Nanobody variants against a stress-response A/B barrel domain-containing protein

The target is the stress-response A/B barrel domain-containing protein from Faecalibaculum; the sequence used here may be only one domain of it.

Target sequence: MTHIVFFELKDPTPENREALVKILQKLNTEDVPMAQSFECGADILGSDRSLDAALVVKLPADQLEAYANDPYHCRIKTEMAPLLQRSMTVDFD

Starting nanobody: QVQLVESGGGLVQAGGSLRLSCAASGRTDSIYDVGWFRQAPGKEREFVAAIIWGGGTTYYADSVKGRFTISRDNAKNTVYLQMNSLKPEDTAVYYCAADTDEYGLLGVTDRADYWGQGTQVTVSS

Computed backbone of the complex, before any changes:
């Protein structure tokens, strides 16, 4: 399945978008072994309809709960949380 | 919808202990984070403790660290707050809160999607 996360920052500056993406880039398939791939990036358009960054994860659908509770993934969540206003998700096969 | 129901509040002497419970029902598969806030009379509501849903990481406000322990019983969809070494300053209404934001942390992102009605904790000297 494809798990997509969209991020909104509390303070959407170029510096904070870069900081968020640097944290997201710590996600990897060696430390989070149920994940098949990670992709992330900061928004480049900057329109009134744009969010600040996205994360795309590919993983088996039956591993989504294990992914959510993975200790490494949870530590990364803790690093990101001070920057974030909210996140939203879309999931598909 | 998620519903949260608190219980276990009451009157206790300083140095005593209480255990609060928060039972979650409804769409509990959408919860990522559950925790406790408290509000004393004339003060703003403040973060106390939270646990990432599914038995994950716990985190605490500095004022309660080492005295309070948050835990979860997955079979009952219930989160517990064990409060030890209680002080008069811990007197407040304690609210259970739940967040459905995968990357939100209750005391950090300043939001929760669901709130309980609260349970009174009173610590006498």
């Amino acid at each position: 399945m494809t798990h997509i996360v969209f991020f909104e920052l509390k303070d959407p500056t170029p510096e904070n978008r870069e900081a968020l993406v640097k944290i997201l880039q710590k996600l990897n398939t060696e430390d989070v072994p149920m994940a098949q791939s990670f992709e992330c990036g900061a928004d480049i358009l900057g329109s009134d309809r744009s969010l600040d960054a996205a994360l795309v994860v590919k993983l088996p659908a039956d591993q989504l709960e294990a992914y959510a509770n993975d200790p490494y993934h949870c530590r990364i969540k803790t690093e990101m949380a001070p920057l974030l206003q909210r996140s939203m998700t879309v999931d598909f096969d | 919808q998620v519903q949260l129901v608190e219980s276990g509040g009451g009157l206790v002497q300083a140095g005593g202990s209480l255990r609060l419970s928060c039972a979650a029902s409804g769409r509990t598969d959408s919860i990522y984070d559950v925790g406790w806030f408290r509000q004393a009379p004339g003060k703003e509501r403040e973060f106390v403790a939270a646990i990432i849903w599914g038995g994950g990481t716990t985190y605490y406000a500095d004022s309660v660290k080492g005295r309070f322990t948050i835990s979860r019983d997955n079979a009952k969809n219930t989160v517990y707050l064990q409060m030890n070494s209680l002080k008069p300053e811990d007197t407040a209404v304690y609210y259970c809160a739940a967040d459905t934001d995968e990357y939100g942390l209750l005391g950090v992102t300043d939001r929760a999607d669901y709130w309980g009605q609260g349970t009174q904790v009173t610590v006498s000297s």

Both chains are numbered sequentially from their first residue. Every structure and every shift in binding described here was computed; none was measured.

The first variant combined D29S, D33Y and L105V. Together they were expected to enhance affinity, and the variant became the best design so far. Neither Asp29 nor its replacement Ser29 held a steady contact with the target. Asp33 had none either, while Tyr33 lightly brushed the target's Lys77. In the third CDR loop, Leu105 had rested on target residues Thr78 and Ala81; Val105 rested on Lys77 and Ala81. Elsewhere, the binder's Ile52 came up against Asn69, and Thr57 formed new hydrogen bonds to Asn69, one of them from its backbone. Tyr103 lost its contact with His73, and Val108 lost a backbone hydrogen bond to Lys10. The added bonds to Asn69 may have helped, but the gain cannot be assigned to any single edit.

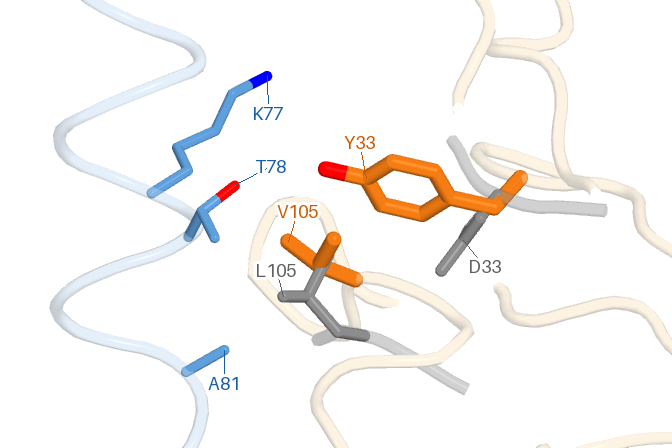
L105V and D33Y in close-up, with the old side chains in gray, the new ones in orange and target residues Lys77, Thr78 and Ala81 in blue. The close-ups each come from a single predicted structure, whose polar contacts are dashed; the text counts only contacts that most of the models share.

The next variant carried one edit, Y103L, in the third CDR loop. It was expected to reduce affinity greatly, so the best design so far stood. Tyr103 had been the most heavily engaged binder residue, lying against Val5, Phe7, Lys77, Met80, Leu84 and Ser87 of the target. With Leu103 the model gave no dependable placement, so its new contacts cannot be read. Leucine is greasy but lacks an aromatic ring and a hydroxyl, and this site probably needs one or both.

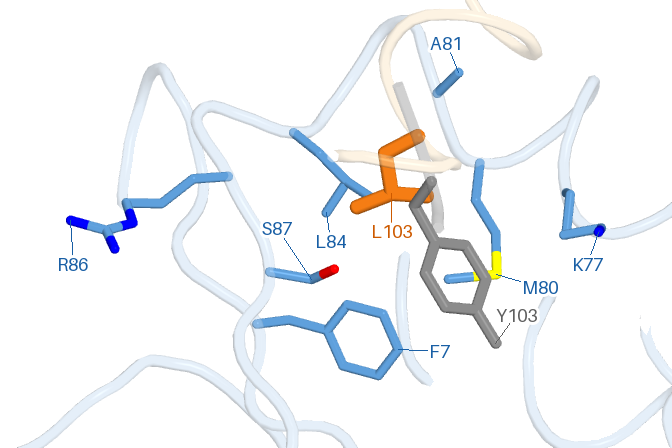
Y103L, with the variant laid onto the earlier design's pose, near target residues Phe7, Lys77, Met80, Leu84 and Ser87.

G54R then changed the second CDR loop. This variant was expected to enhance affinity and was carried forward as the best design so far. Gly54 had offered only a backbone hydrogen bond to the target's Asn69. Arg54 kept that bond and laid its side chain against Glu65. A positive side chain beside a negative one is a likely reason for the gain. Tyr32 of the binder also picked up a hydrogen bond to Lys77.

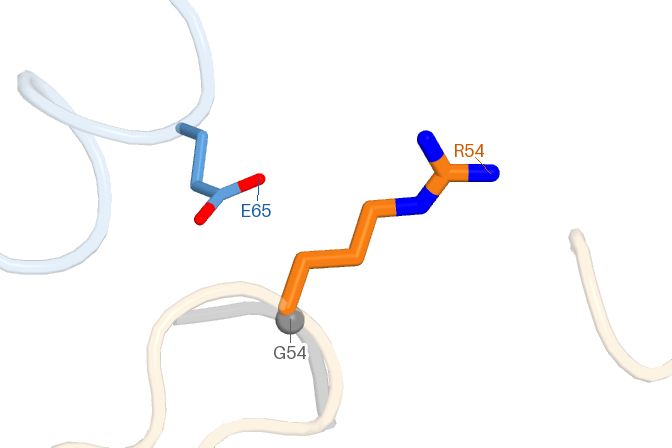
G54R in close-up, with target residue Glu65.

Another variant joined Y32F, D101N and E102F. A large loss of affinity was expected, and the best design so far was kept. Before the edits, Tyr32 hydrogen-bonded to the target's Lys77, Glu102 to His3, and Asp101 to both the backbone and the side chain of Ser87. The variant had no reliable predicted pose. All three edits removed a polar or charged group that had been bonding to the target, which probably hurt, though this variant alone cannot show which mattered most.

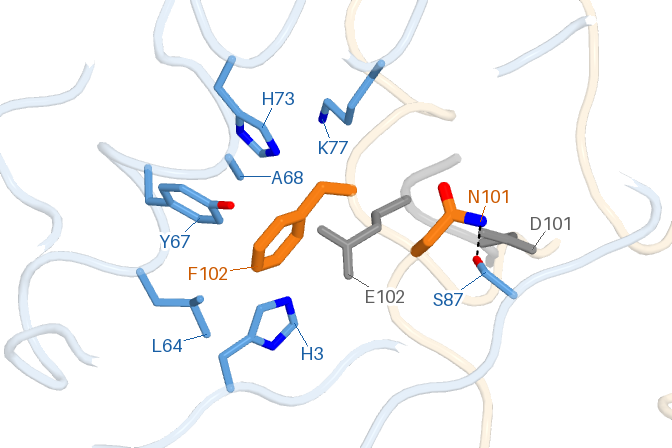
E102F and D101N in close-up, with target residues His3, Lys77 and Ser87 among those drawn.

R54G and G56S were tried together. The pair was expected to reduce affinity greatly and was not kept. Gly54 no longer reached Glu65 properly and lost its backbone hydrogen bond to Asn69. Ser56 touched Asn69 only lightly, where Gly56 had made a backbone hydrogen bond. Tyr32's bond to Lys77 and Thr57's backbone bond to Asn69 went as well. Losing the positive charge near Glu65 may have contributed, but the pair leaves the shares unsettled.

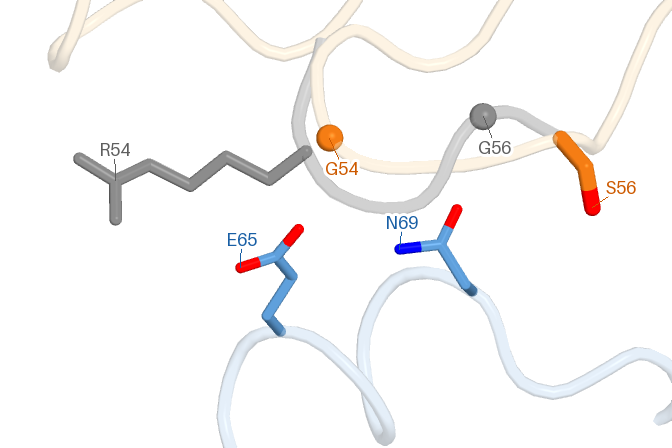
R54G and G56S in close-up, with target residues Glu65 and Asn69.

G56S returned, this time alongside G107S and with Arg54 in place. The variant was expected to enhance affinity and became the best design so far. Ser56 kept the backbone hydrogen bond to Asn69 that Gly56 had made, and position 107 had no steady target contact before or after. Val108 even lost its contact with Ala81. The contacts therefore do not explain the gain. They do show that Ser56 is compatible with a good predicted interface, which makes the loss of Arg54 the likelier problem in the preceding variant.

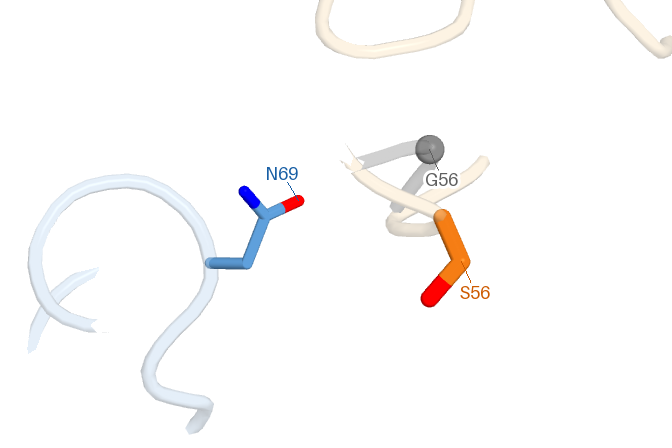
G56S in close-up, with target residue Asn69.

Y33W, V105G and V108P came as a set. Affinity was expected to fall greatly, and the set was dropped. Tyr33 had only grazed Lys77, but Val105 had sat against Lys77 and Ala81, and Val108 against Pro82. No trustworthy pose was predicted for the variant. Glycine has no side chain with which to cover Lys77 and Ala81, a plausible part of the loss, though the three edits cannot be separated.

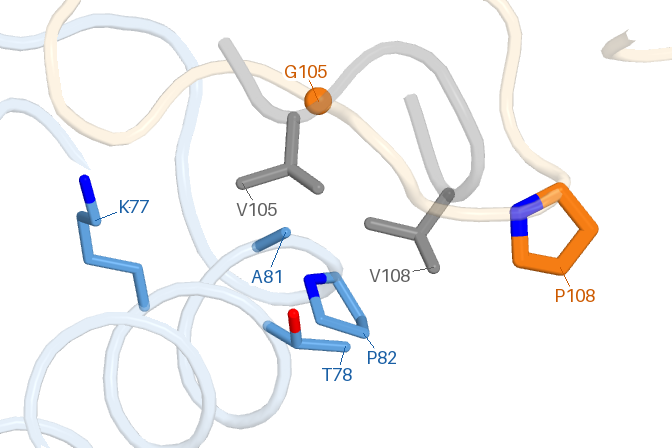
V105G and V108P in close-up, with target residues Lys77, Thr78, Ala81 and Pro82.

T109L was tested alone. It was expected to reduce affinity, and the best design so far did not change. Thr109 had rested on the target's Ala81, and Leu109 did the same. The listed contacts give no reason for the loss; they show only that a larger, greasier side chain brought no new partner.

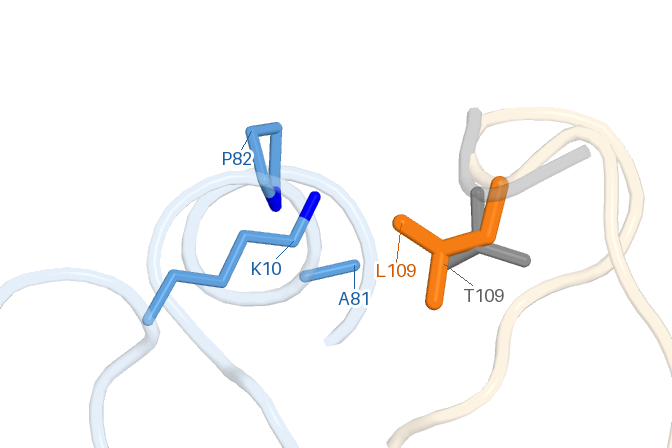
T109L in close-up, with target residues Lys10, Ala81 and Pro82.

Y103I and V105T were combined next. The variant was expected to reduce affinity greatly and was set aside. Tyr103 had covered Val5, Phe7, Lys77, Met80 and Leu84, and Val105 had covered Lys77 and Ala81; neither replacement had a dependable modelled position. Isoleucine, like the leucine tried earlier, has no aromatic ring, which probably accounts for much of the loss. The effect of V105T remains unknown.

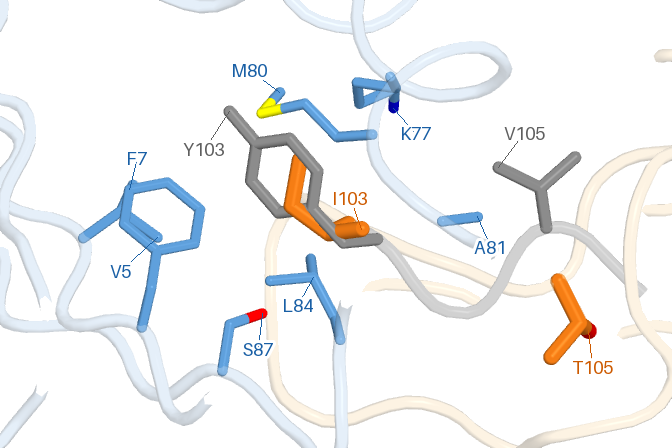
Y103I and V105T in close-up, with target residues Val5, Phe7, Lys77, Ala81 and Leu84 among those drawn.

Y32F, seen before in a group, was now made by itself. It was expected to reduce affinity, and was not carried forward. Phe32 stayed against the target's Ala68, as Tyr32 had, but without a hydroxyl it could not hydrogen-bond to Lys77. Glu102 shifted its attention, forming a salt bridge with Lys77 and giving up its hydrogen bond to His3. That exchange apparently did not make up for the missing hydroxyl.

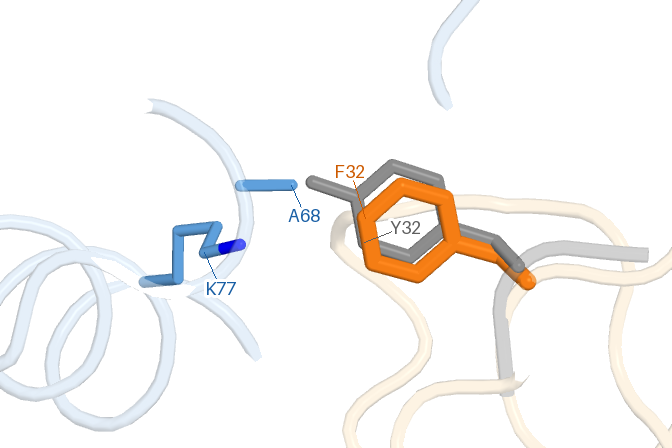
Y32F in close-up, with target residues Ala68 and Lys77.

G55Y placed a large side chain in the second CDR loop. A large drop in affinity was expected, so the best design so far remained in place. Gly55 had only skimmed Glu65 and Asn69, whereas Tyr55 lay against Glu65 and Ala68. New contacts also appeared from Asp101 to Arg86, Tyr103 to Ser87 and Val108 to Ala81. In exchange, Ile52 left Asn69, and Arg54 lost both Glu65 and its backbone bond to Asn69. The bulky ring probably displaced its neighbors, at a cost greater than its own contacts repaid.

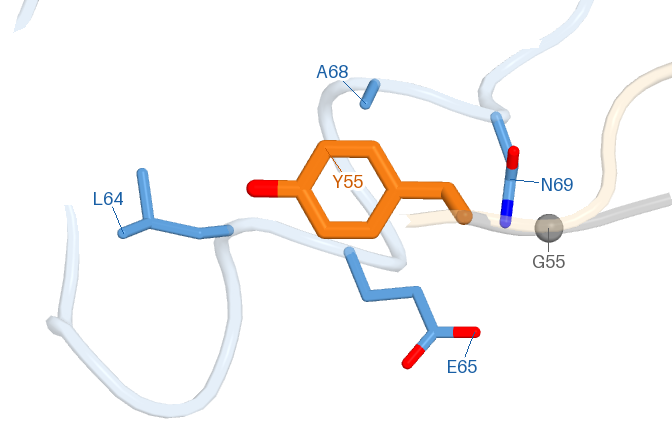
G55Y in close-up, with target residues Leu64, Glu65, Ala68 and Asn69.

T57Y and Y103N were introduced together. The variant was expected to reduce affinity and was not adopted. Tyr57 kept a backbone hydrogen bond to Asn69 and gained contact with Pro71 and Cys74, but the side-chain hydrogen bonds of Thr57 to Asn69 were gone. Asn103 held on to Leu84 and hydrogen-bonded to Ser87, yet abandoned Val5, Phe7, Lys77 and Met80. Arg54 also lost Glu65, and Thr109 lost Ala81, while Val108 gained Ala81. A small polar side chain is probably a poor cover for such a greasy patch, although T57Y may share the blame.

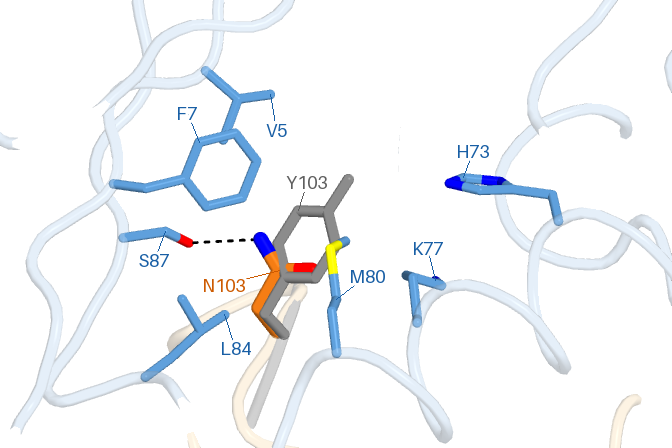
Y103N in close-up, with target residues Val5, Phe7, Met80, Leu84 and Ser87 among those drawn.

I52V was paired with D101W. Together they were expected to reduce affinity greatly, and the best design so far was retained. Ile52 had rested on Asn69, and Asp101 had hydrogen-bonded to the backbone and side chain of Ser87. The variant's pose could not be predicted with confidence. Tryptophan is large and uncharged, so it probably could not stand in for aspartate; the effect of I52V is hidden behind it.

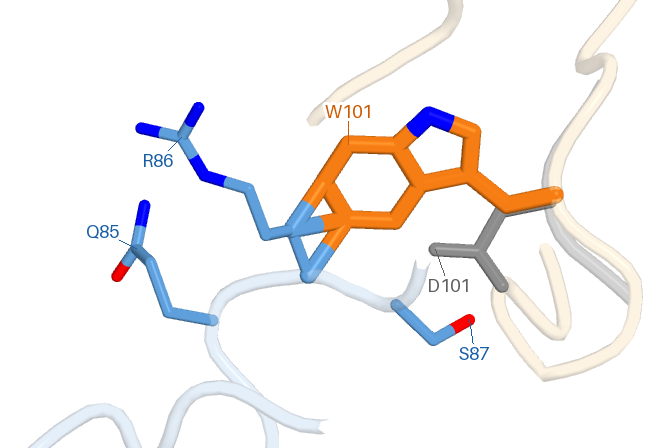
D101W in close-up, with target residues Gln85, Arg86 and Ser87.

Y33V, Y59K and Y103M formed the next variant. It was expected to reduce affinity greatly and went no further. Tyr33 had lightly met Lys77, and Tyr59 had lightly met Cys74 and Thr78, while Tyr103 had its usual broad contact with the greasy patch. No placement could be relied on afterward. Methionine is nonpolar but not aromatic, so the absent ring is again a likely factor, with the other two edits unresolved.

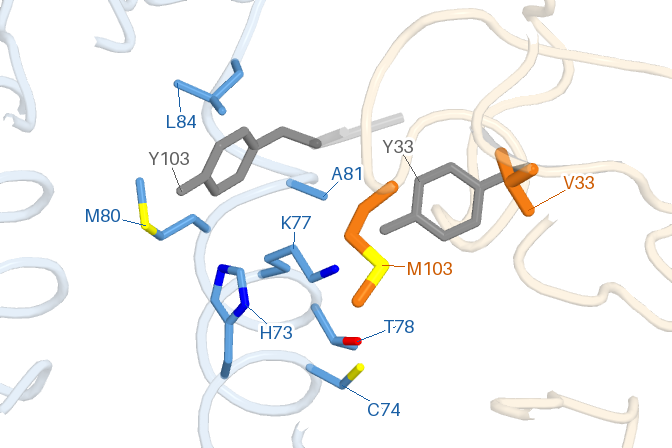
Y103M and Y33V, with the variant laid onto the earlier design's pose, near target residues His73, Lys77, Met80, Ala81 and Leu84.

R54Y, S56I and T57Y altered three positions in the second CDR loop. The combination was expected to reduce affinity, leaving the best design so far unchanged. Tyr54 still lay against Glu65 but lost the backbone bond to Asn69. Ile56 kept its own backbone bond there. Tyr57 again traded side-chain hydrogen bonds to Asn69 for contact with Pro71 and Cys74, and Val105 gained Thr78. Fewer hydrogen bonds to Asn69 may explain the loss, but no single edit can be blamed.

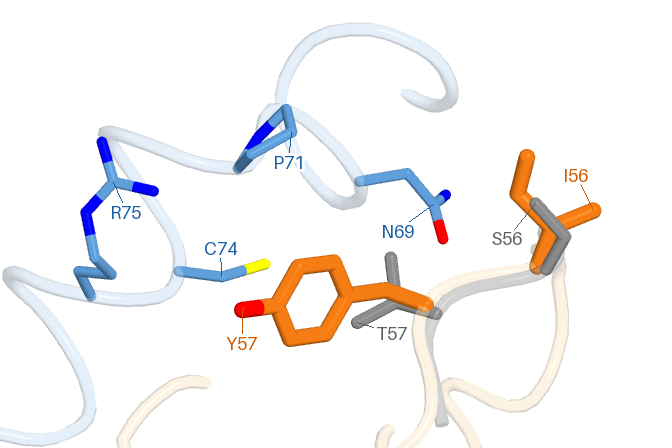
T57Y and S56I in close-up, with target residues Asn69, Pro71, Cys74 and Arg75.

D101N was then examined alone. It was expected to reduce affinity greatly and was rejected. Asp101 had hydrogen-bonded to the backbone and side chain of Ser87; Asn101 had no reliable predicted pose. The two side chains are close in size and both polar, so the lost negative charge is the likely cause. This edit alone was enough for a large predicted loss, which helps account for the earlier group that contained it.

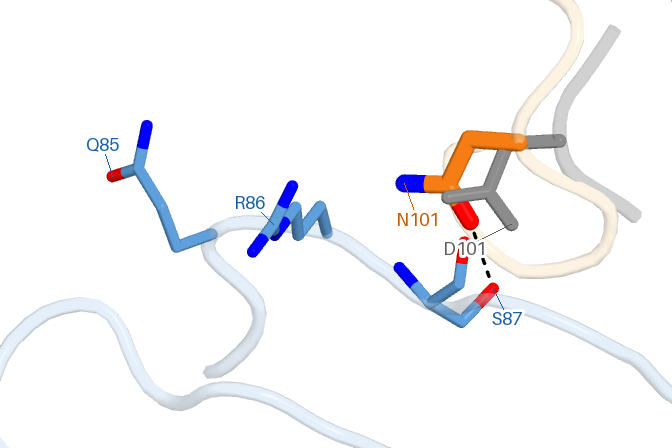
D101N in close-up, with target residues Gln85, Arg86 and Ser87.

Y33H and Y103A were made together. The variant was expected to reduce affinity greatly, and the best design so far held. Tyr33 had touched Lys77 only lightly, whereas Tyr103 had covered Val5, Phe7, Lys77, Met80 and Leu84. Neither new residue could be placed dependably. Alanine is too small to cover that patch, a probable reason for the loss, though Y33H was not tested separately.

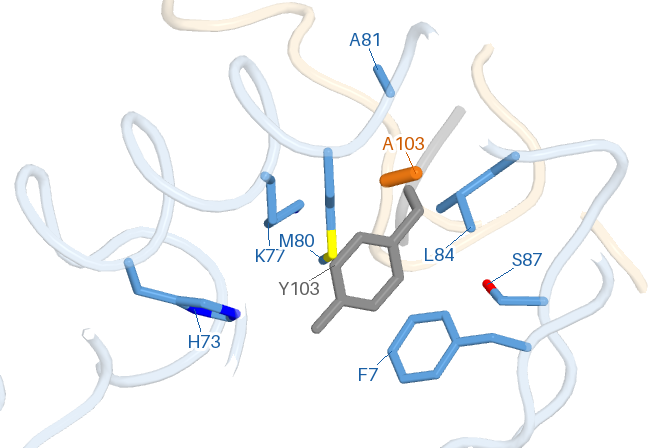
Y103A in close-up, with target residues Phe7, Lys77, Met80, Leu84 and Ser87 among those drawn.

The overall best was the variant that added G56S and G107S. Relative to the start it carries D29S, D33Y, G54R, G56S, L105V and G107S, and it is predicted to bind far more strongly.

Final nanobody: QVQLVESGGGLVQAGGSLRLSCAASGRTSSIYYVGWFRQAPGKEREFVAAIIWRGSTTYYADSVKGRFTISRDNAKNTVYLQMNSLKPEDTAVYYCAADTDEYGVLSVTDRADYWGQGTQVTVSS

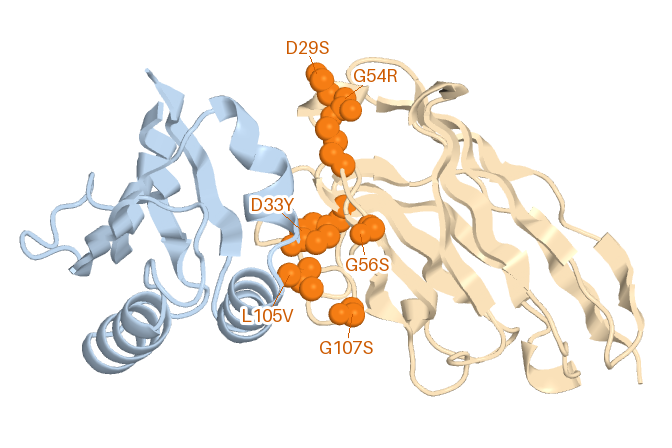
The whole final complex, with the target in pale blue, the binder in pale orange and the side chains that differ from the start as orange spheres.

The predictions favor a binder that meets this target with an aromatic residue at 103, a negative charge at 101 and a polar second CDR loop. Tyr103 covers the greasy patch of Val5, Phe7, Met80 and Leu84; leucine alone was predicted to be far worse, and every variant with isoleucine, methionine, alanine or asparagine there also lost, though alongside other edits. Asp101 should stay, since even asparagine was predicted to cost a great deal at Ser87. Tyr32 is favored for its hydroxyl near Lys77. Arg54 suits Glu65, and Gly55 beside it should stay small. Thr57 seems best left to hydrogen-bond with Asn69, although tyrosine there was tried only in company. A modest greasy residue at 105, such as valine, fits beside Lys77 and Ala81, but its separate value is untested, as are those of Ser29, Tyr33 and Ser107. Thr109 is preferred to leucine for reasons the contacts do not reveal. The main things to avoid are trading away the charge at 101, replacing the ring at 103, and adding bulk at 55.